Biochemist: The target is an acyl carrier protein from Bacteroidota: MNEEKLIEIVIEILKNAKKQIPANISMNMDLRNDLGLDSFNLAEMTVRIEDITGIDVFEAGVISTLQDAINRLK
The starting antibody Fv, numbered sequentially along each chain: VH: EVQLVESGGGLVQPGGSLRLSCAASGFDFDIRNMNWVRQAPGKGLEWVANINLDGSEKYYVDSVRGRFTISRDNAKNSLYLQMNSLRAEDTAVYYCARERFVPGDGIFSILAYWGQGTLVTVSS VL: DIQMTQSPSTLSASVGDRVTITCRASQSISSRLAWYQQKPRKAPKLLIYKASSLLSGVPSRFSGSGSGTEFTLTISSLQPDDFATYYCQQSYGFPWTFGGGTKVEIK

Computed backbone of the complex, before any changes:
């Protein structure tokens, strides 16, 4: 999984939740404060990422940004 | 590192009350469903209760329904079990357990992380 | 409620033995079954989920099989660290239920 796919997942989640999608999504954006993802959105995000990669990026530690998530994926 | 630390166990008389706490750290608590599982001395495991990530859905084993209340405070990263009208058969070690989502033919919830447990003894 | 019947309740074995533990559900639970290992005075430790998937870090001598109503946990060559009590657990429907446990003891 690469950055583009991760951003696509975020965009799909925001669309399905009927939330605003930022014009330019960068990897240093905060998942909650900048992207507006709530706890249900983040739970869906972890499931979608794990379904593709087999990796639960939220398994341990606190994840704040998209960069934090991609770093767990190597 | 993921840590779950239970507290609030102790000795109580039948009909009494206790409140168990589970302090969570090292993960995003508010995106995880949480569970209580108990084990009577020398006996097997019994699932007790489940609460979803925002506390809007709660489930209980029949033997505790109406007497126990599971709750959570996501601002404090804490899970609770309020136990009322305690009976001798409630004597057990109580474990806090965190679910992990697992992809497949539907989402499977598994109990991958457990605390050390807290002992509740209900005795005259 | 879904009853989980686990057998045997106690098993005596030697290091190097092949050990098989069986779990039967009172109704189909698809593959929504987990296996746990528990040592005295310790919390259970997840070994296998989805009936046959090993959790990362679990030794490959552990394997699980089955679907529907009948499930097995196999230890291909028992090691000293494997003397423990094992539990199956269904997550198909609330209330989630565990089997009665299988204590694996040194012979």
């Amino acid at each position: 999984m690469n950055e583009e796919k991760l951003i696509e997942i975020v965009i799909e989640i925001l669309k399905n939740a009927k939330k605003q999608i930022p014009a330019n999504i960068s990897m240093n954006m905060d998942l909650r404060n900048d992207l507006g993802l709530d706890s249900f959105n983040l739970a869906e995000m972890t499931v979608r990422i794990e379904d593709i990669t087999g990796i639960d990026v939220f398994e341990a530690g606190v994840i704040s940004t998209l960069q934090d998530a991609i770093n767990r994926l190597k | 590192e993921v840590q779950l630390v239970e507290s609030g166990g102790g000795l109580v008389q039948p009909g009494g009350s206790l409140r168990l706490s589970c302090a969570a750290s090292g993960f995003d608590f508010d995106i995880r469903n949480m569970n209580w599982v108990r084990q009577a001395p020398g006996k097997g495991l019994e699932w007790v209760a489940n609460i979803n990530l925002d506390g809007s859905e709660k489930y209980y084993v029949d033997s505790v329904r109406g007497r126990f209340t599971i709750s959570r405070d996501n601002a404090k990263n804490s899970l609770y079990l309020q136990m009322n009208s305690l009976r001798a058969e409630d004597t057990a070690v109580y474990y806090c357990a965190r679910e992990r989502f697992v992809p497949g033919d539907g989402i499977f919830s598994i109990l991958a992380y457990w605390g050390q447990g807290t002992l509740v003894t209900v005795s005259s | 409620d879904i009853q989980m019947t686990q057998s045997p309740s106690t098993l005596s074995a030697s290091v190097g033995d092949r050990v098989t533990i069986t779990c039967r559900a009172s109704q189909s639970i698809s593959s929504r079954l987990a296996w746990y290992q528990q040592k005295p005075r310790k919390a259970p430790k997840l070994l296998i989920y989805k009936a046959s998937s090993l959790l990362s870090g679990v030794p490959s001598r552990f394997s699980g099989s089955g679907s529907g109503t009948e499930f097995t946990l196999t230890i291909s060559s028992l090691q000293p660290d494997d003397f423990a009590t094992y539990y199956c657990q269904q997550s198909y429907g609330f209330p989630w239920t565990f089997g009665g446990g299988t204590k694996v003891e040194i012979k």

Structural biologist: All structures and binding effects here are computed predictions, not experimental findings.

Biochemist: What does heavy-chain Arg100Tyr do in the first round?

Structural biologist: Arg100, in CDR-H3, forms salt bridges with target Glu50 and Asp56. A large loss is predicted, with no reliable pose. Neutral tyrosine probably cannot satisfy this acidic patch.

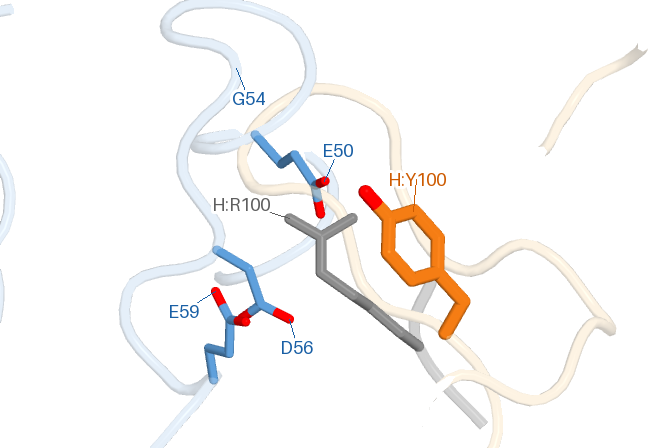
Heavy-chain Arg100Tyr is overlaid on the starting pose near target Glu50 and Asp56, with the old side chain gray, the new one orange and target residues blue. Only one of the repeated predictions is pictured each time, with dashes for its possible hydrogen bonds; the text goes by what most predictions agree on, which may be fewer bonds.

Biochemist: And heavy-chain Asp28Ser/Tyr113Trp?

Structural biologist: Asp28, in CDR-H1, pairs with target Arg32, rests on Val62 and hydrogen-bonds to the Ile63 backbone. Tyr113, in CDR-H3, lies against target Glu59 and hydrogen-bonds to it. The pair is expected to hurt. The pose becomes uncertain, and either mutation could be responsible.

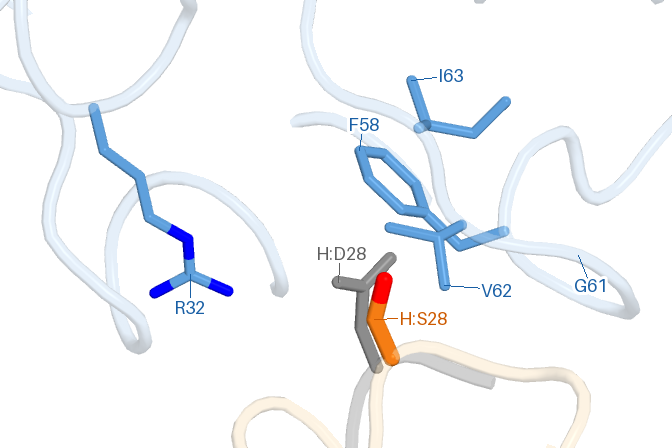
Heavy-chain Asp28Ser is shown with target Arg32, Val62 and Ile63.

Biochemist: What about heavy-chain Asp30Ser/Arg32Tyr, both in CDR-H1?

Structural biologist: Asp30 bonds to target Arg32 and Ser39. The heavy chain's own Arg32 pairs with target Asp56, leans on Phe58 and hydrogen-bonds to its backbone. The mutations are predicted to impair binding severely. No clear pose emerges, perhaps because two charge pairs vanish together.

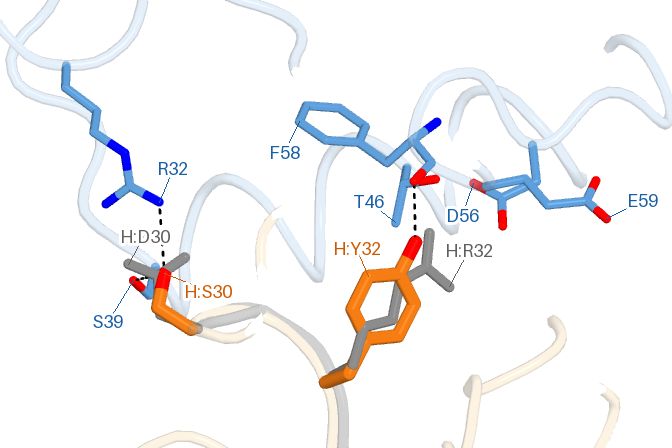
Heavy-chain Asp30Ser/Arg32Tyr is shown with target Arg32, Ser39, Asp56 and Phe58.

Biochemist: How does heavy-chain Phe27Asn/Arg100His fare?

Structural biologist: Phe27, in CDR-H1, only grazes target Glu59, Gly61 and Val62, while Arg100 holds Glu50 and Asp56. The variant is far inferior by the score and has no dependable pose. Histidine is shorter than arginine and mostly neutral, which may explain it, though Asn27 could contribute.

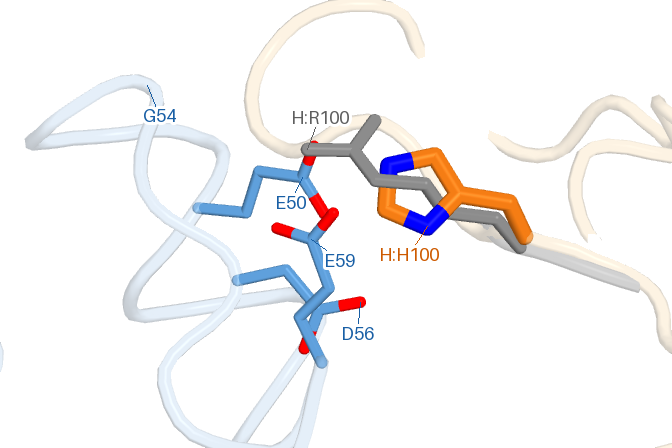
Heavy-chain Arg100His is overlaid on the starting pose near target Glu50 and Asp56.

Biochemist: What happens with heavy-chain Ile31Phe?

Structural biologist: Ile31, in CDR-H1, nestles against target Ser39, Leu42 and Phe58. Phenylalanine is expected to reduce affinity sharply. The complex is poorly defined, and the ring may fit badly in this largely nonpolar niche.

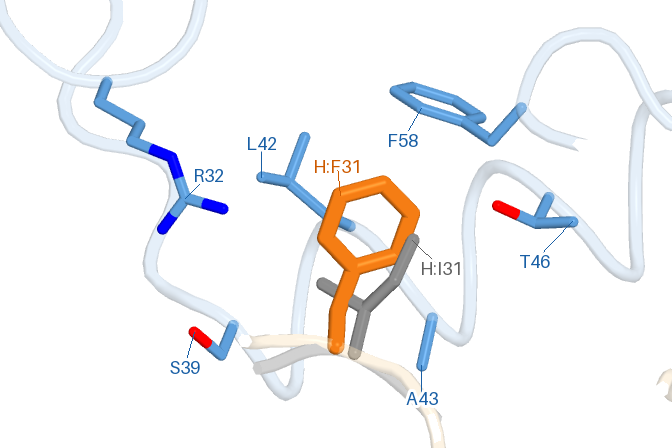
Heavy-chain Ile31Phe is shown with target Ser39, Leu42 and Phe58.

Biochemist: And heavy-chain Ile31Asn/Arg32Asn?

Structural biologist: Ile31 fills that niche, and its neighbor grips target Asp56 and Phe58. This is a large predicted loss, without a trustworthy pose. Small polar side chains give up both hydrophobic packing and charge, though the two effects cannot be separated.

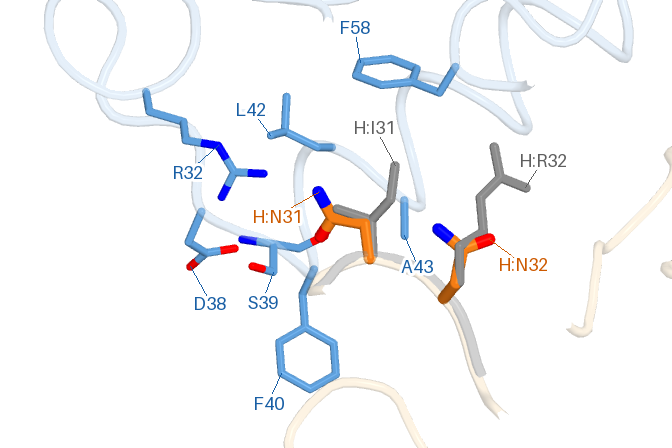
Heavy-chain Ile31Asn/Arg32Asn is overlaid on the starting pose near target Ser39, Leu42 and Phe58.

Biochemist: What comes of heavy-chain Asp28Trp/Phe101Asn?

Structural biologist: Asp28 contacts target Arg32, Val62 and Ile63, and Phe101, in CDR-H3, sits on target Val47. Together the mutations are predicted to improve binding, and both enter the current lead. Trp28 spreads over target Arg32, Leu42, Phe58, Val62 and Ile63, while Asn101 merely brushes Val47 and Glu50. Burying that nonpolar surface plausibly outweighs the lost salt bridge, but neither mutation appears alone, so the credit stays with the pair.

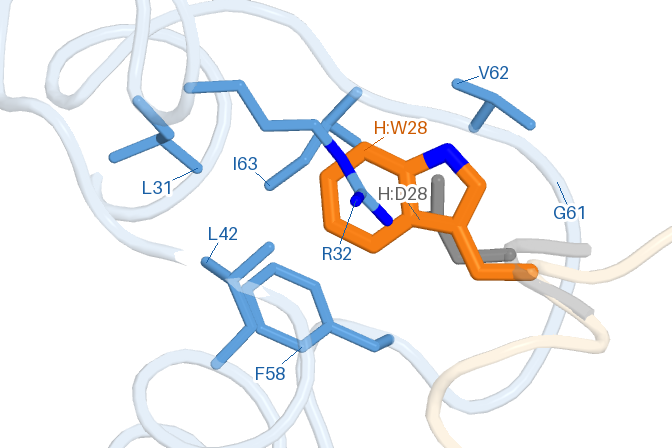
Heavy-chain Asp28Trp is shown with target Arg32, Leu42, Phe58, Val62 and Ile63.

Biochemist: On that background, what does heavy-chain Ile31Leu do?

Structural biologist: Ile31 now touches target Ser39 and Phe58. Leucine is expected to hurt badly, leaving no convincing pose. The two residues are isomers, so shape probably matters beyond hydrophobicity.

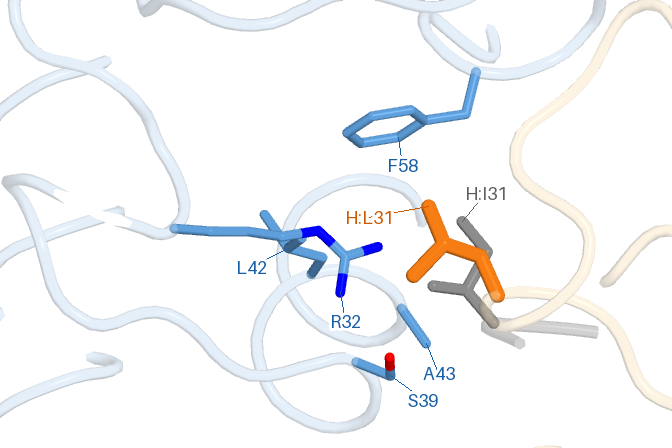
Heavy-chain Ile31Leu is shown with target Ser39, Leu42 and Phe58.

Biochemist: What about heavy-chain Phe27Tyr/Leu53Trp?

Structural biologist: Phe27 skims target Glu59 and Gly61, and Leu53, in CDR-H2, lies on target Phe40. A steep loss is predicted. Both side chains grow, so crowding is possible, but the pose is too uncertain to assign a cause.

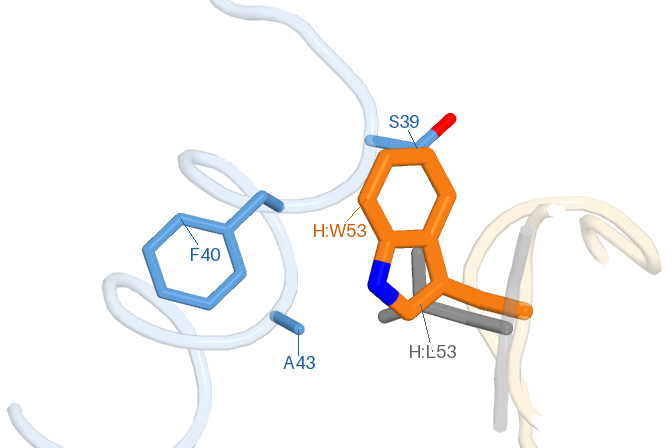
Heavy-chain Leu53Trp is shown with target Ser39, Phe40 and Ala43.

Biochemist: And heavy-chain Ile31Val?

Structural biologist: Against the current lead, with Ile31 on target Ser39 and Phe58, it is far inferior by the score. No settled pose results. Valine keeps the branching but is one carbon smaller and may underfill the niche.

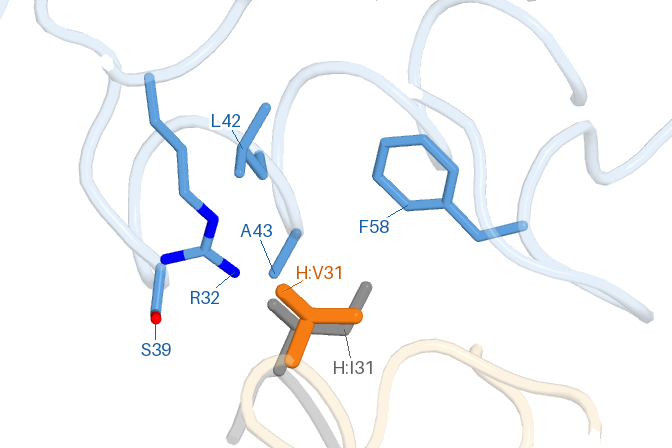
Heavy-chain Ile31Val is shown with target Ser39, Leu42 and Phe58.

Biochemist: How does heavy-chain Arg32Tyr do by itself?

Structural biologist: The arginine bonds to target Asp56 and the Phe58 backbone. Replacing it is predicted to impair binding greatly, and the pose is unreliable. So this mutation can do damage without Asp30Ser, probably by removing the positive charge.

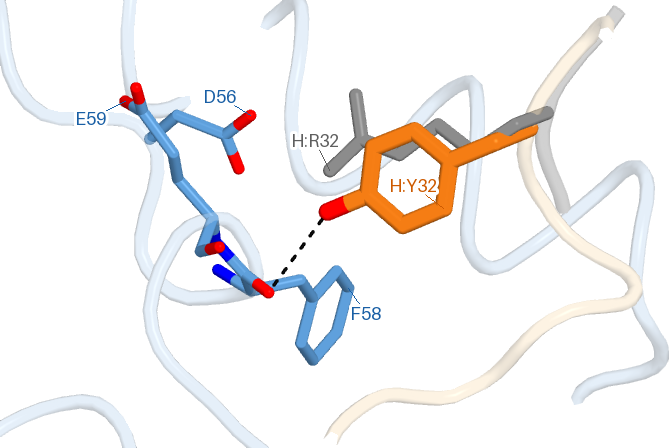
Heavy-chain Arg32Tyr is shown with target Asp56 and Phe58.

Biochemist: What does heavy-chain Tyr113Arg change?

Structural biologist: Tyr113 offers target Glu59 packing and a hydrogen bond. Arginine is expected to enhance affinity greatly and joins the current lead. It forms a salt bridge with Glu59, as heavy-chain Arg98 now does too, and heavy-chain Val102 settles against target Glu50. The carboxylate of Glu59 seems to prefer charged partners to a neutral ring.

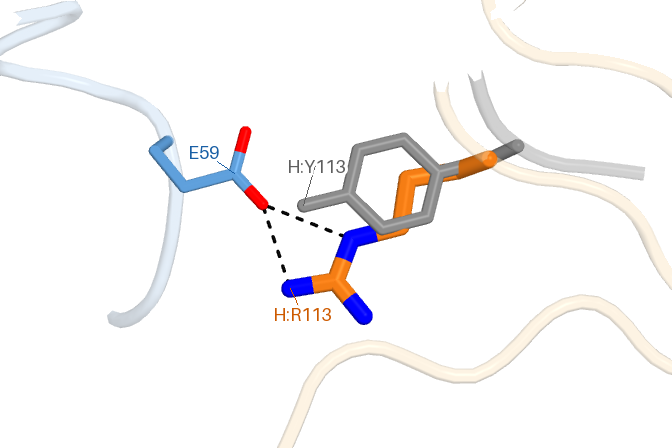
Heavy-chain Tyr113Arg is shown with target Glu59.

Biochemist: And heavy-chain Arg32Val?

Structural biologist: The arginine still holds target Asp56 and the Phe58 backbone. Valine brings a large predicted loss. It makes no lasting target contact, presumably lacking both reach and charge. Heavy-chain Gly26 also loses its backbone hydrogen bond to target Gly61, and heavy-chain Pro103 leaves target Val47.

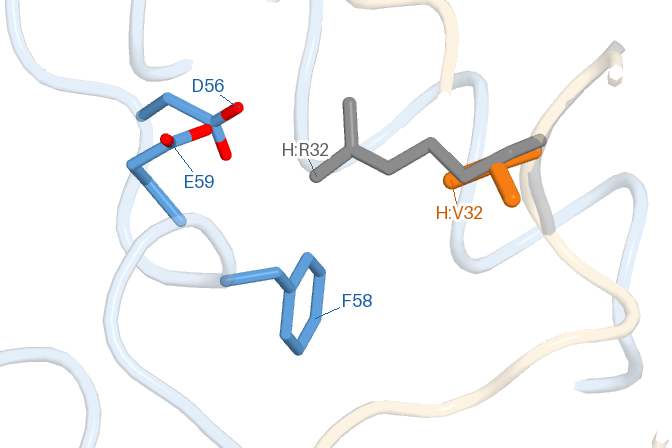
Heavy-chain Arg32Val is shown with target Asp56 and Phe58.

Biochemist: What does heavy-chain Ile31Val do with Arg113 present?

Structural biologist: Here Ile31 touches target Ser39, Leu42 and Phe58. The mutation is again expected to hurt a great deal. Valine keeps the first two contacts but misses Phe58, which supports the idea that it is too short. Heavy-chain Val102 also comes off target Glu50.

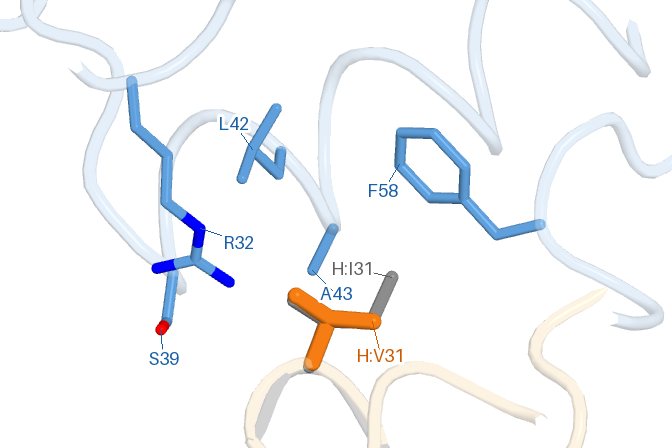
Heavy-chain Ile31Val is shown with target Ser39, Leu42 and Phe58.

Biochemist: What about heavy-chain Pro103Arg?

Structural biologist: Pro103, in CDR-H3, rests on target Val47, Glu50 and Asp51. The mutation is a predicted gain and is carried into the current lead. Arg103 lies against Asp51 and forms a salt bridge with it. Light-chain Tyr49 gains packing and a hydrogen bond with target Glu50, and light-chain Lys50 a salt bridge to it. These additions apparently outweigh the like charge of nearby target Arg48 and the lost contact between heavy-chain Val102 and Glu50.

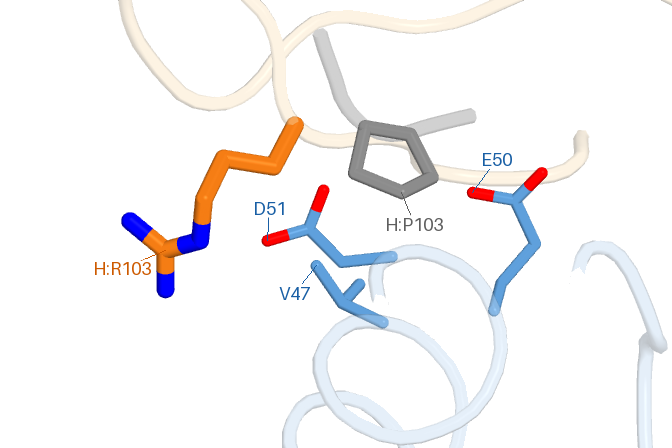
Heavy-chain Pro103Arg is shown with target Val47, Glu50 and Asp51.

Biochemist: And heavy-chain Arg32Tyr in this setting?

Structural biologist: The arginine retains its bonds to target Asp56 and the Phe58 backbone. The variant is far inferior by the score. Tyrosine does hydrogen-bond to Asp56, but that seems a poor substitute for a salt bridge. The Phe58 bond disappears, as does the link from heavy-chain Gly26 to target Gly61.

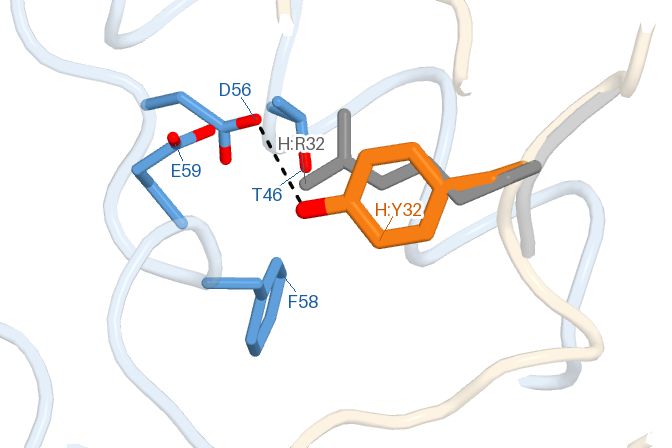
Heavy-chain Arg32Tyr is shown with target Asp56 and Phe58.

Biochemist: How does heavy-chain Ile31Phe/Arg98Tyr fare?

Structural biologist: Ile31 contacts target Ser39, Leu42 and Phe58, while Arg98, in CDR-H3, engages both the side chain and backbone of target Glu59. The pair is expected to reduce affinity sharply, and no credible pose remains. Phe31 is already unfavorable alone, so the part Tyr98 plays is unclear.

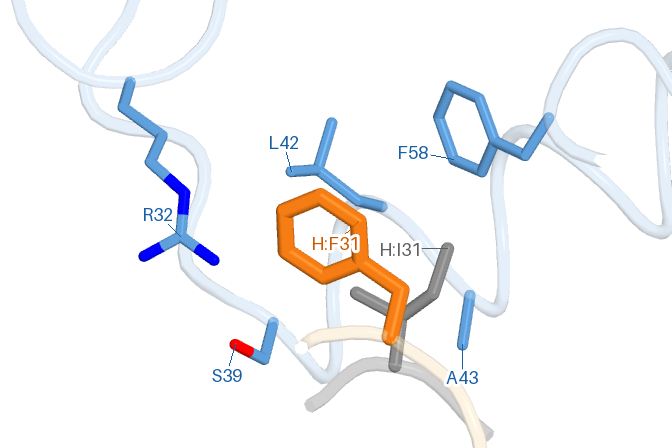
Heavy-chain Ile31Phe is shown with target Ser39, Leu42 and Phe58.

Biochemist: Which design is best overall?

Structural biologist: The one carrying heavy-chain Asp28Trp/Phe101Asn/Pro103Arg/Tyr113Arg. It is predicted to bind far better than the start, with a confidently modelled interface.
Its sequence is: VH: EVQLVESGGGLVQPGGSLRLSCAASGFWFDIRNMNWVRQAPGKGLEWVANINLDGSEKYYVDSVRGRFTISRDNAKNSLYLQMNSLRAEDTAVYYCARERNVRGDGIFSILARWGQGTLVTVSS VL: DIQMTQSPSTLSASVGDRVTITCRASQSISSRLAWYQQKPRKAPKLLIYKASSLLSGVPSRFSGSGSGTEFTLTISSLQPDDFATYYCQQSYGFPWTFGGGTKVEIK

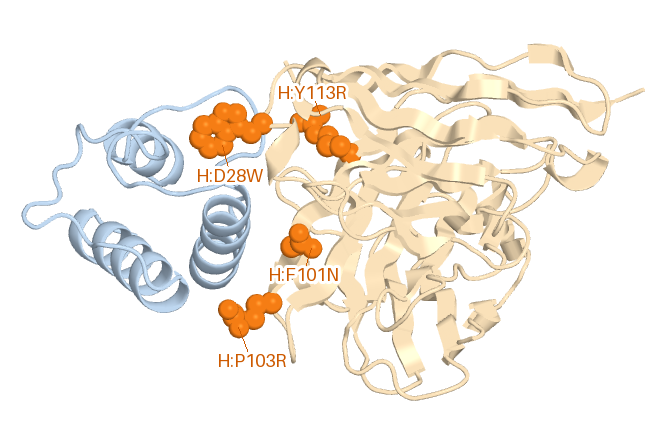
The final complex shows the target in pale blue, the binder in pale orange and the mutated side chains as orange spheres.

Biochemist: What does this target want from a binder?

Structural biologist: The predictions favor positive charges facing its acidic residues. Heavy-chain Arg32 meets target Asp56, Arg100 meets Glu50, Arg103 meets Asp51, and Arg98 and Arg113 share Glu59. Light-chain Tyr49 and Lys50 add support around target Glu50.

They also favor closely fitted hydrophobic side chains by target Leu42 and Phe58: isoleucine at heavy-chain 31, and tryptophan at 28, although that is seen only alongside Asn101. Heavy-chain Asp30 stays paired with target Arg32, and heavy-chain Leu53 covers target Phe40, but neither is changed alone.

The predictions argue against neutral replacements for heavy-chain Arg32 or Arg100, and against altering heavy-chain Ile31, even to leucine or valine.